# Redesigning a nanobody against a divalent cation transporter

The target is a divalent cation transporter, possibly just one domain of it: MPTVYITAPSDVADEIARTLVEERLAACVNRVDCESTYRWDGAIHEDEEEILLAKTTEECYSALVEHVEALHPYDVPCIERFDETGVLDAFAAWREESVEPSDS

The starting nanobody, numbered sequentially along its chain: QVQLQESGGGLVQAGSSLRLACAATGSGFIIGNMGWYRQAPGKQRGMVAIIKSSGRPFYADSVKGRFTISRDNAKNTVYLQMNSLKPEDTATYYCHALVYKINGSPRSYKFYWGQGTQVTVSS

The two are predicted to dock like this:
């Protein structure tokens, strides 16, 4: 059962999180402030952004990624899948009930 | 600076088609994603369609199969072909562009919006 790790600028993070829940592609999305350090064009850059942790299912995963790609300002966004080794049974059931696959 | 100029809106009957266009003009920038959002009275602005610089399109579920987004990268212009229009499609349609500075980092972007064009679909 996947949790999807996404980093996004704050000005789009709200729209991404809301869209994923409204379209029933994630049961919930946690948002965490973070600072990012990266290299680009020979220099080190530092930016503030958000981590989004989207709680989804195998069936919704591909559609979730497509919606994030559509809304995300980066050509190559940070979208990473974590496969959970264990989930509280009641939470897993709630997640399954909360999502629906959509057309891509 | 970047300017977005929209065209193609209007009043049409249900079942009709319209084609929206939006050209990005100016210098010192690179256009990334382009697209269309819409806002009906009393609702939040929502994504209709977005097209990447690669030409890969994305659509809201409510318009899939009826609307087609395309772009001409040489002219920095995005198009929205809207077929089989319904009264529910009535909204102000806003052109949207993601813009980078030449020689800026990939995180040095800004979103630009057009002023909006009205589309009204009567039954």
């Amino acid at each position: 059962m996947p949790t999807v790790y996404i980093t996004a600028p704050s000005d789009v993070a709200d729209e991404i999180a809301r869209t994923l829940v409204e379209e029933r592609l994630a049961a919930c999305v946690n948002r965490v402030d973070c600072e990012s350090t990266y290299r680009w064009d020979g220099a080190i850059h530092e930016d503030e952004e958000e981590i989004l942790l989207a709680k989804t299912t195998e069936e919704c995963y591909s559609a979730l990624v497509e919606h994030v790609e559509a809304l995300h300002p980066y050509d190559v966004p940070c979208i990473e899948r974590f496969d959970e080794t264990g989930v509280l049974d009641a939470f897993a059931a709630w997640r399954e009930e909360s999502v629906e696959p959509s057309d891509s | 600076q970047v300017q977005l100029q929209e065209s193609g809106g209007g009043l049409v009957q249900a079942g009709s088609s319209l084609r929206l266009a939006c050209a990005a003009t100016g210098s010192g920038f690179i256009i990334g994603n382009m697209g269309w959002y819409r806002q009906a009275p009393g609702k939040q602005r929502g994504m209709v369609a977005i097209i990447k610089s690669s030409g890969r399109p994305f659509y809201a579920d409510s318009v899939k199969g009826r609307f087609t987004i395309s772009r001409d990268n040489a002219k920095n212009t995005v198009y929205l072909q809207m077929n089989s229009l319904k009264p529910e499609d009535t909204a102000t349609y806003y052109c949207h562009a993601l813009v980078y500075k030449i020689n800026g980092s990939p995180r040095s972007y800004k979103f630009y919006w057009g002023q909006g064009t009205q589309v009204t679909v009567s039954s």

Every structure and binding outcome here is computed, not measured.

## Step 1: G104→A, S105→T and Y109→W

What happens to binding with these CDR3 replacements?

Prediction: It improves.

W109 rests against target P9 and P73, as tyrosine did, but hydrogen-bonds to target D11 through its backbone. Positions 104 and 105 leave target W40. The pose shifts, and binder N33 gains hydrogen bonds to the backbone of target A70 and L71. No replacement can take sole credit, and all three enter the current lead.

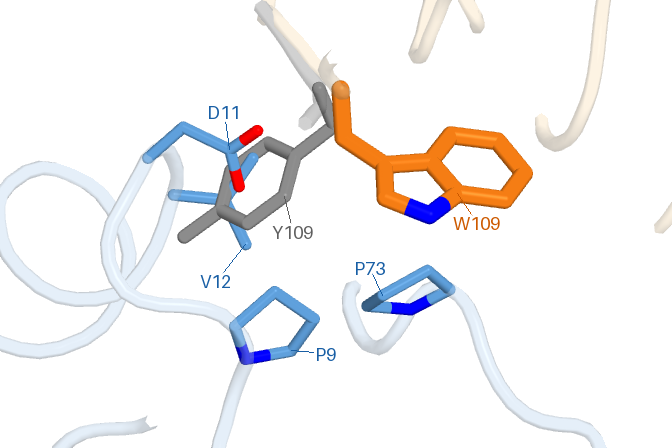
Y109→W near target P9, D11 and P73, with the old binder laid onto the new pose (old side chain gray, new orange, target residues blue). In every panel, a dashed line is a polar contact in that particular model; the text follows the consensus of the predictions, so the two can differ.

## Step 2: S53→P and F111→E

Does this pair make the binder less effective?

Prediction: Yes, far less effective.

S53 in CDR2 has no lasting target contact, while F111 in CDR3 lies against target V12, E15, I16 and L71. Putting a charge on that largely hydrophobic patch may be costly. No reliable pose emerges, and the current lead stays.

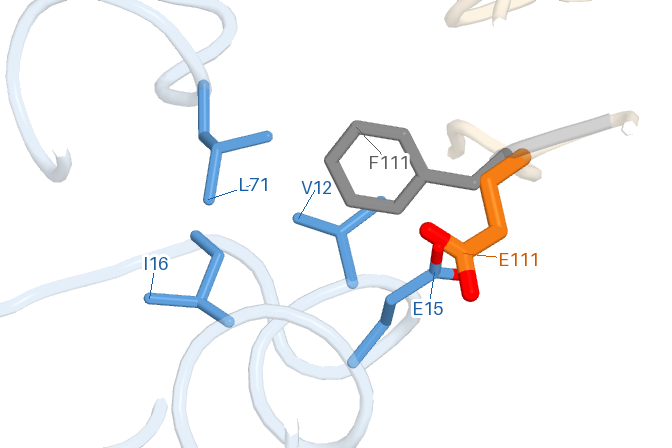
F111→E overlaid on the earlier pose, near target V12, E15, I16 and L71.

## Step 3: S108→A, K110→F and F111→E

Do these CDR3 replacements disrupt association with the target?

Prediction: Yes, severely.

In the current lead, S108 touches target D11 and K110 only grazes target V12. The variant cannot be placed with confidence and is dropped. F111→E, shared with step 2, is a suspect, though it has not been tested alone.

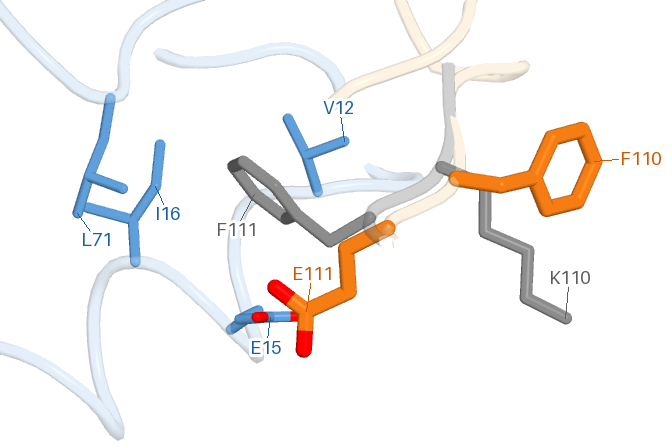
F111→E and K110→F overlaid on the earlier pose, near target V12, E15, I16 and L71.

## Step 4: Y100→K and F111→E

Is this variant worth synthesizing for tighter binding?

Prediction: Yes, likely worth it.

The pose shifts. E111 now sits against target D11 and hydrogen-bonds to it through its backbone, despite the nearby negative charges of target D11, D14 and E15. Binder framework Y37 regains a hydrogen bond to target E15.

Neither tyrosine nor lysine at CDR3 position 100 holds a steady contact, but lysine might offset the added charge. Glutamate at 111 evidently depends on its context. Both replacements join the current lead.

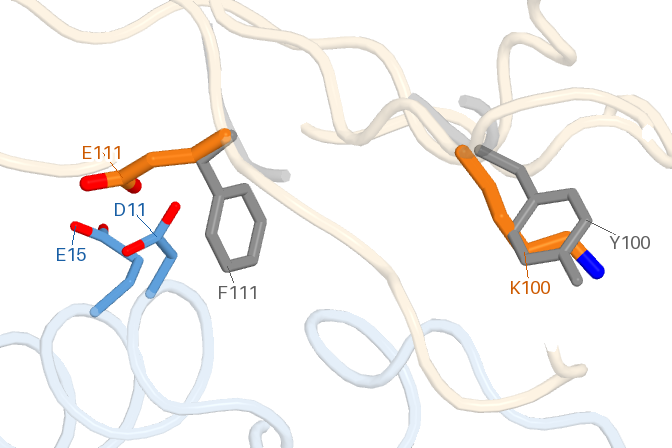
F111→E and Y100→K near target D11 and E15, with the old binder laid onto the new pose.

## Step 5: P57→T and K110→F

Does this version bind better than the current lead?

Prediction: No, binding is on a par.

Position 57 in CDR2 stays clear of the target, and position 110 only brushes target D11 with either side chain. Such peripheral sites plausibly tolerate change. Neither replacement is kept.

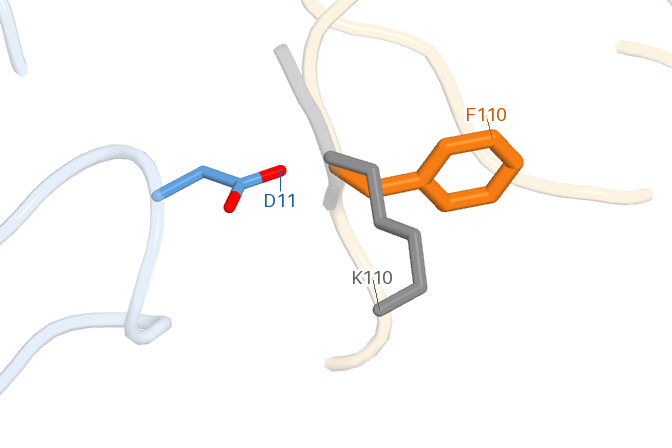
K110→F beside target D11.

## Step 6: N33→W and L98→M

If these were the only differences from the current lead, would binding stay the same?

Prediction: No, it would fall sharply.

N33 in CDR1 hydrogen-bonds to the backbone of target A70 and L71, a job that bulky tryptophan is unlikely to reproduce. L98 in CDR3 nestles against target V12 and P73. Either replacement could explain why no dependable pose is found, and both are discarded.

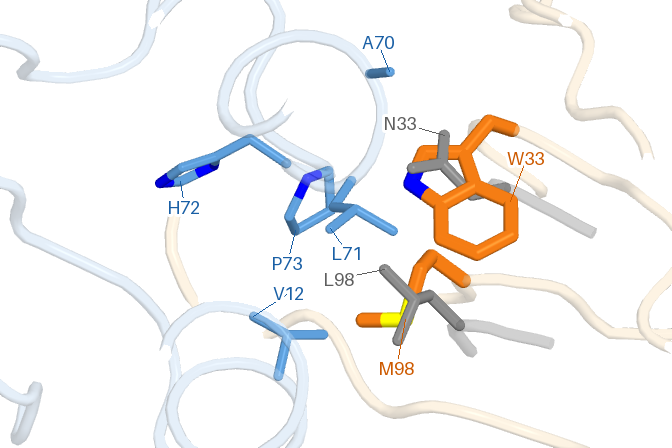
N33→W and L98→M near target V12, A70, L71, H72 and P73.

## Step 7: F29→I, S108→A and E111→F

How does binding respond to this trio?

Prediction: It is roughly unchanged.

F111 removes the like-charge pairing, touches target D11 and E15, and keeps the backbone hydrogen bond to D11. That bond may matter more here than the side chain's charge. Position 29 in CDR1 has no stable contact, and A108 gives up only a faint one with target D47. The current lead stands.

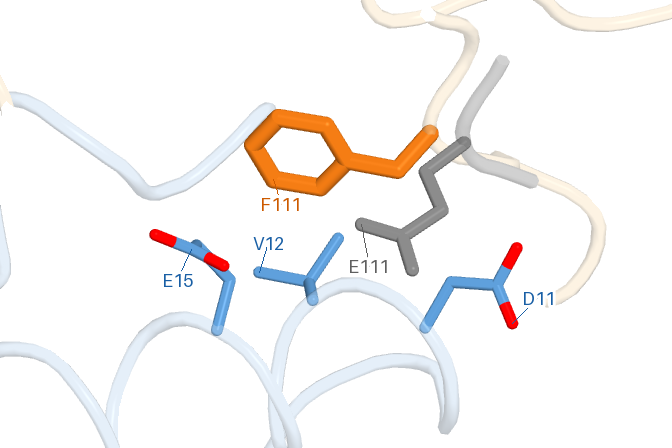
E111→F near target D11, V12 and E15.

## Step 8: T105→L and E111→Q

Do these replacements weaken the binder?

Prediction: No, it is about equally effective.

L105 still touches target D47 but lacks threonine's hydrogen bond to it. Neutral Q111 keeps its backbone bond to target D11 and adds a bond to that residue's backbone. The effects may cancel, or both may be small. Neither replacement is adopted.

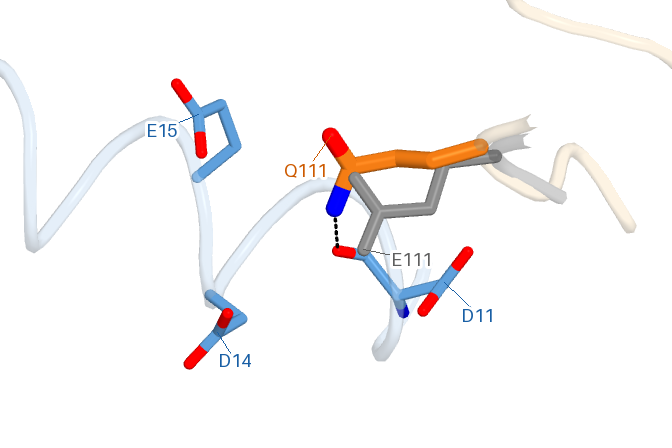
E111→Q near target D11, D14 and E15.

## Step 9: N33→D and E111→Y

Does this pair disrupt association?

Prediction: Yes, association weakens.

Asparagine's amide can donate hydrogen bonds to backbone carbonyls, whereas charged aspartate cannot, and D33 loses the bonds to target A70 and L71. Y111 keeps the backbone bond to target D11 and reaches target V12, while binder L98 loses contact with V12. Either replacement could contribute, and the current lead remains.

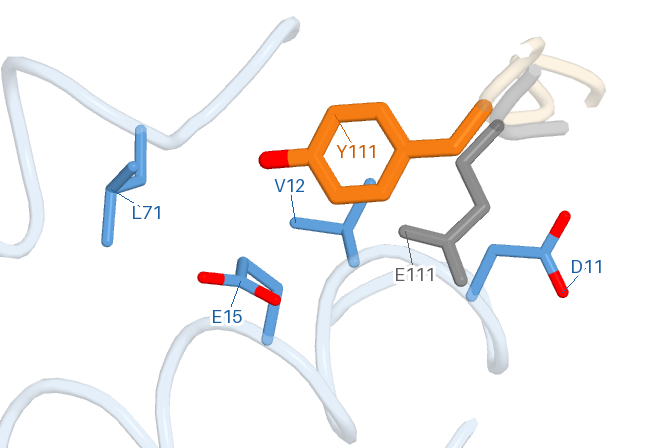
E111→Y near target D11, V12, E15 and L71.

## Step 10: S53→P and S108→A

Would this variant be worth making for tighter binding?

Prediction: Yes, probably.

Neither new residue has a steady target contact, so the benefit looks indirect. Binder N33 adds a hydrogen bond to the backbone of target H72, binder K52 settles against target A70, and binder P106 meets target H45. Proline may stiffen CDR2 helpfully, but that is inference. Both replacements carry forward in the current lead.

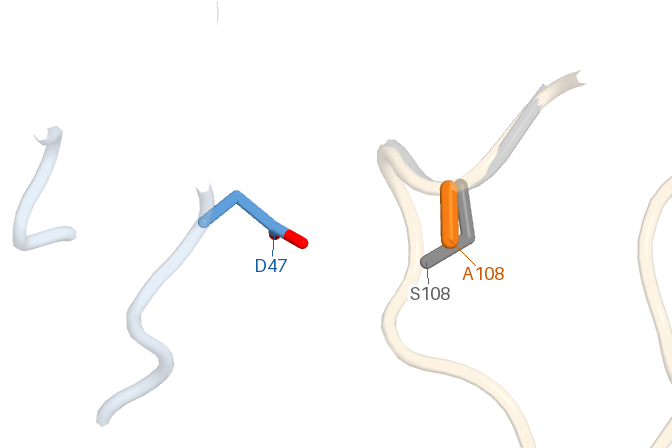
S108→A beside target D47.

## Step 11: N33→D, I50→T and R107→K

Does this combination improve on the current lead?

Prediction: No, binding declines steeply.

Three contact sites change at once. N33 bonds to the target backbone, and I50 in CDR2 covers target L71. R107 in CDR3 lies against target Y38, D47 and Y74 and forms a salt bridge with target E49. Lysine keeps the charge but lacks arginine's flat, hydrogen-bonding tip. With no trustworthy pose, the cause stays unresolved, and the variant is dropped.

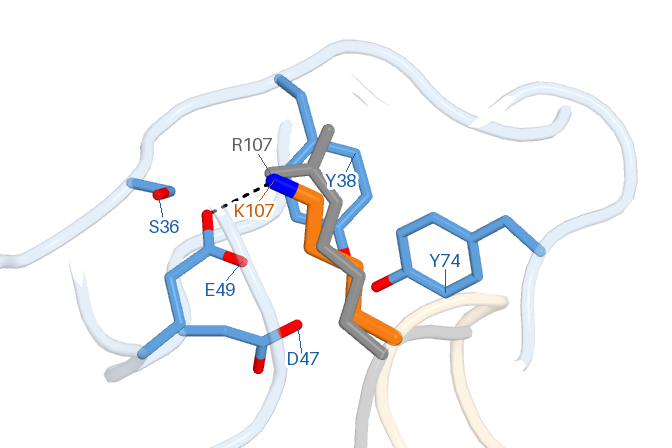
R107→K near target S36, Y38, D47, E49 and Y74.

## Step 12: F58→L and R107→M

With only these replacements, would binding hold steady?

Prediction: No, it would drop substantially.

M107 occupies much the same site but loses the salt bridge to target E49 and the contact with target Y74. In CDR2, L58 keeps target H67 and A70 while trading E66 for L71. Losing a positive charge beside two target acids is a plausible cause, though the missing ring may also matter. Neither is kept.

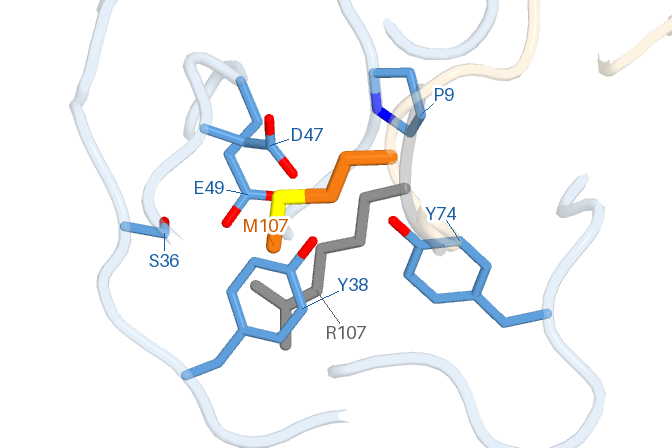
R107→M near target P9, S36, Y38, D47, E49 and Y74.

## Step 13: N33→R and T105→R

What do these two arginines do to binding?

Prediction: It gets much weaker.

R33 forms a salt bridge with target E15, and R105 forms one with target D47. However, position 33 loses its bonds to the backbone of target A70 and H72, keeping the one to L71. New charge pairs may not compensate for asparagine's compact fit. The current lead is retained.

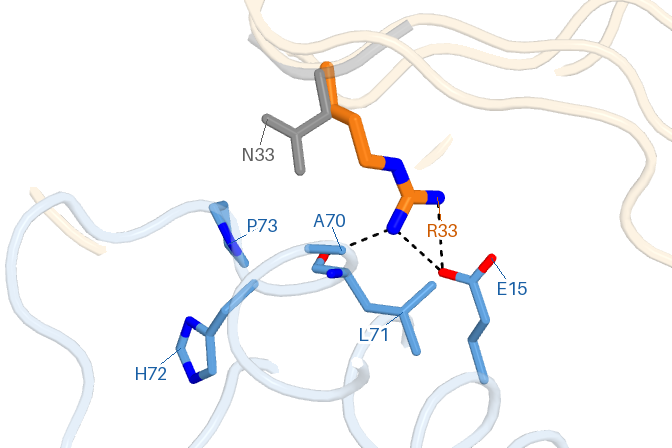
N33→R near target E15, A70, L71, H72 and P73.

## Step 14: T105→S, W109→Y and K110→S

Do these replacements make the binder less effective?

Prediction: Yes, less effective.

S105 preserves the hydrogen bond to target D47, Y109 still meets target P73 and Y74, and S110 remains peripheral. Binder R107 packs less well with target E49, but the contacts offer no clear explanation. Tyrosine may cover less surface than tryptophan. The variant is set aside.

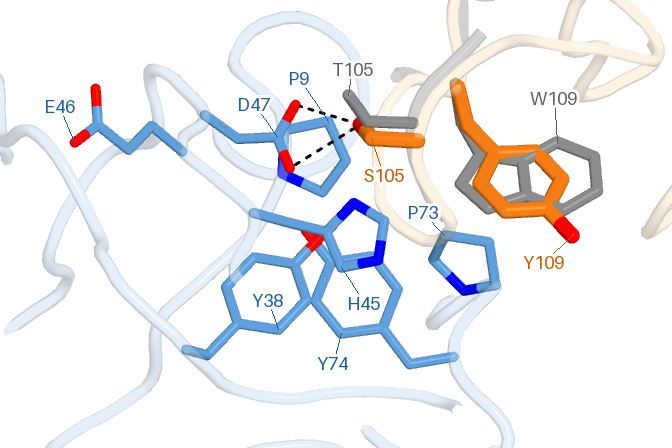
T105→S and W109→Y near target P9, Y38, D47, P73 and Y74.

## Step 15: F58→M and P106→S

Is association disrupted by this pair?

Prediction: Yes, it is weakened.

Proline at CDR3 position 106 lies against the rings of target Y38, W40 and H45, whereas serine retains only W40. M58, like leucine earlier, exchanges target E66 for L71. Both replacements remove a ring, which may loosen the fit, and neither carries forward.

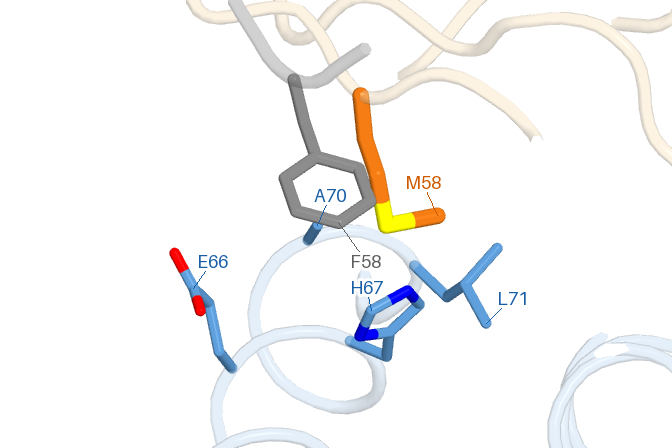
F58→M near target E66, H67, A70 and L71.

## Step 16: I50→Q and T105→G

Is this one worth synthesizing for higher affinity?

Prediction: No, it probably binds worse.

Q50 still reaches target L71 but offers a polar group to a hydrophobic partner. G105 loses both the packing and the hydrogen bond with target D47, and may make CDR3 floppier. The current lead is unchanged.

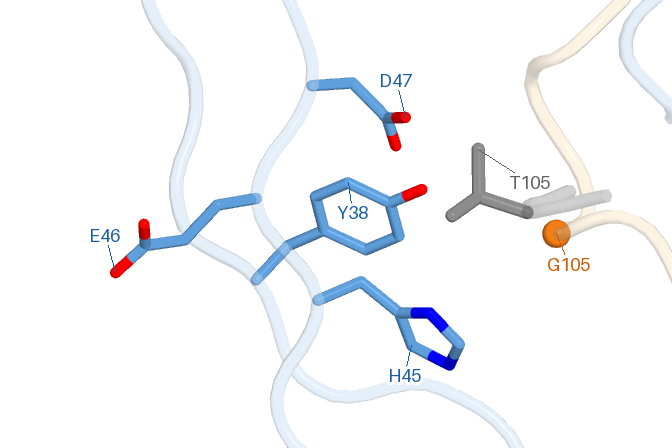
T105→G near target Y38, H45, E46 and D47.

## Step 17: T105→Y and R107→I

Compared with the current lead, has binding improved here?

Prediction: No, it has declined sharply.

Isoleucine cannot replace R107's salt bridge to target E49, and tyrosine is far bulkier than the threonine beside target D47. No convincing pose forms, so the variant is dropped. This fits a preference for arginine at 107, although every replacement there came with others.

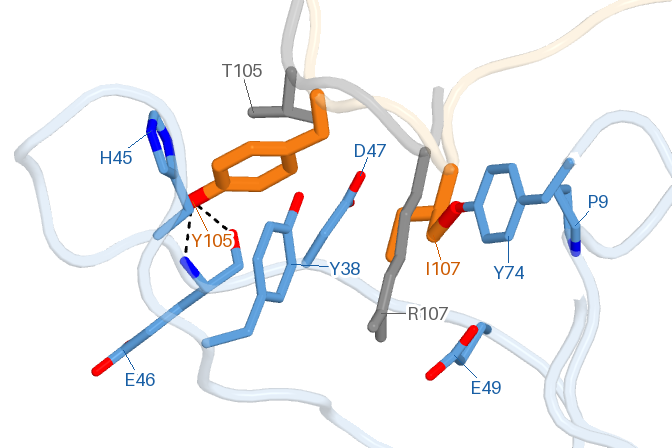
R107→I and T105→Y near target Y38, D47, E49 and Y74.

## Step 18: K52→I, F58→Y and T105→L

Would binding stay the same with just these differences?

Prediction: No, it would decrease greatly.

K52 in CDR2 hydrogen-bonds to the backbone of target E69, A70 and H72, which isoleucine's side chain cannot do. Y58 adds a hydroxyl to a ring that lies along a target helix. Since T105→L was tolerated in step 8, the CDR2 replacements are the likelier reason that the pose becomes uncertain. None is kept.

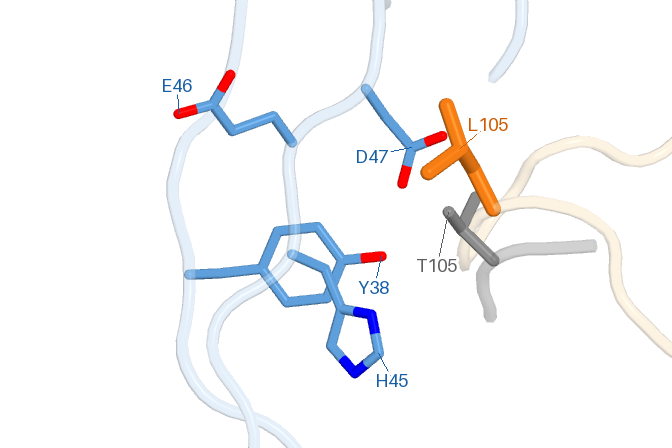
T105→L overlaid on the earlier pose, near target Y38, H45, E46 and D47.

## Step 19: W109→Y and E111→Y

What happens to binding with these two tyrosines?

Prediction: It becomes far weaker.

Y109 keeps target P73 but loses Y74. Y111 preserves the backbone bond to target D11, while binder N33 loses its bond to target L71. Each replacement has already appeared in a variant predicted to bind worse, so blame cannot be divided. The current lead stays.

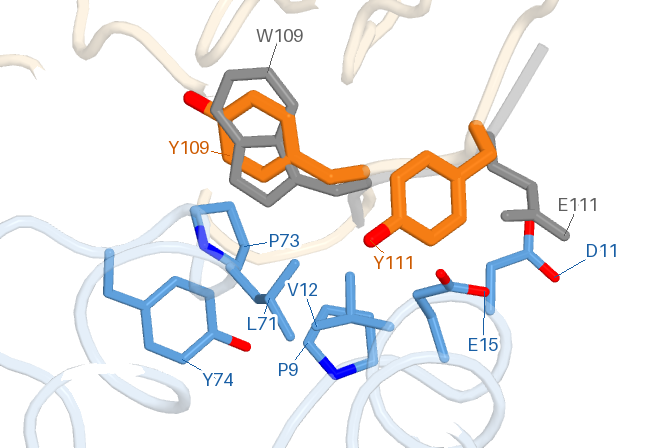
E111→Y and W109→Y near target D11, E15, P73 and Y74.

## The resulting design

The best design comes from step 10 and carries S53→P, Y100→K, G104→A, S105→T, S108→A, Y109→W and F111→E. It has a confidently modelled interface and is predicted to bind far better than the starting nanobody.

Its sequence: QVQLQESGGGLVQAGSSLRLACAATGSGFIIGNMGWYRQAPGKQRGMVAIIKPSGRPFYADSVKGRFTISRDNAKNTVYLQMNSLKPEDTATYYCHALVKKINATPRAWKEYWGQGTQVTVSS

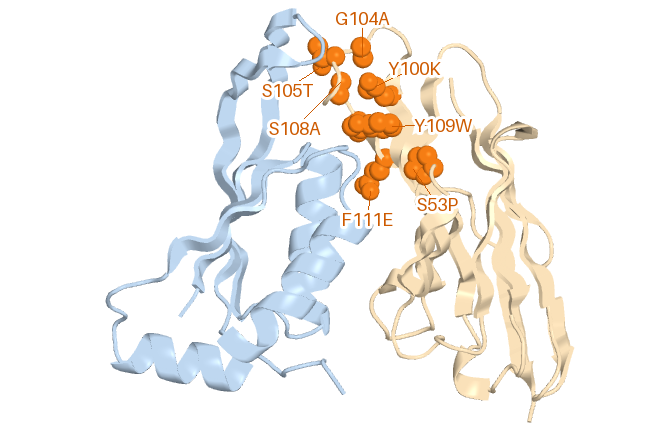
The whole final complex, with the target pale blue, the binder pale orange and the changed side chains as orange spheres.

## What this target wants

The predictions favor hydrogen-bond donors facing the target backbone at E69 through H72, supplied by binder N33 and K52. Around them, they favor hydrophobic side chains: binder I50 on target L71, F58 on target H67 and A70, L98 on target V12 and P73, and W109 on target P73 and Y74.

Along the target's strands, they favor binder R107 paired with E49, P106 against Y38, W40 and H45, and T105 beside D47. Binder 111 should keep its backbone bond to target D11. In the later pose, glutamate, glutamine and phenylalanine all appear acceptable there, while both tyrosine variants fared worse.

Because replacements came in groups, individual preferences remain inferences. The predictions argue against replacing binder N33, K52 or R107, removing the rings at 58 and 106, shrinking W109, or adding salt bridges at the expense of hydrogen bonds to the target backbone.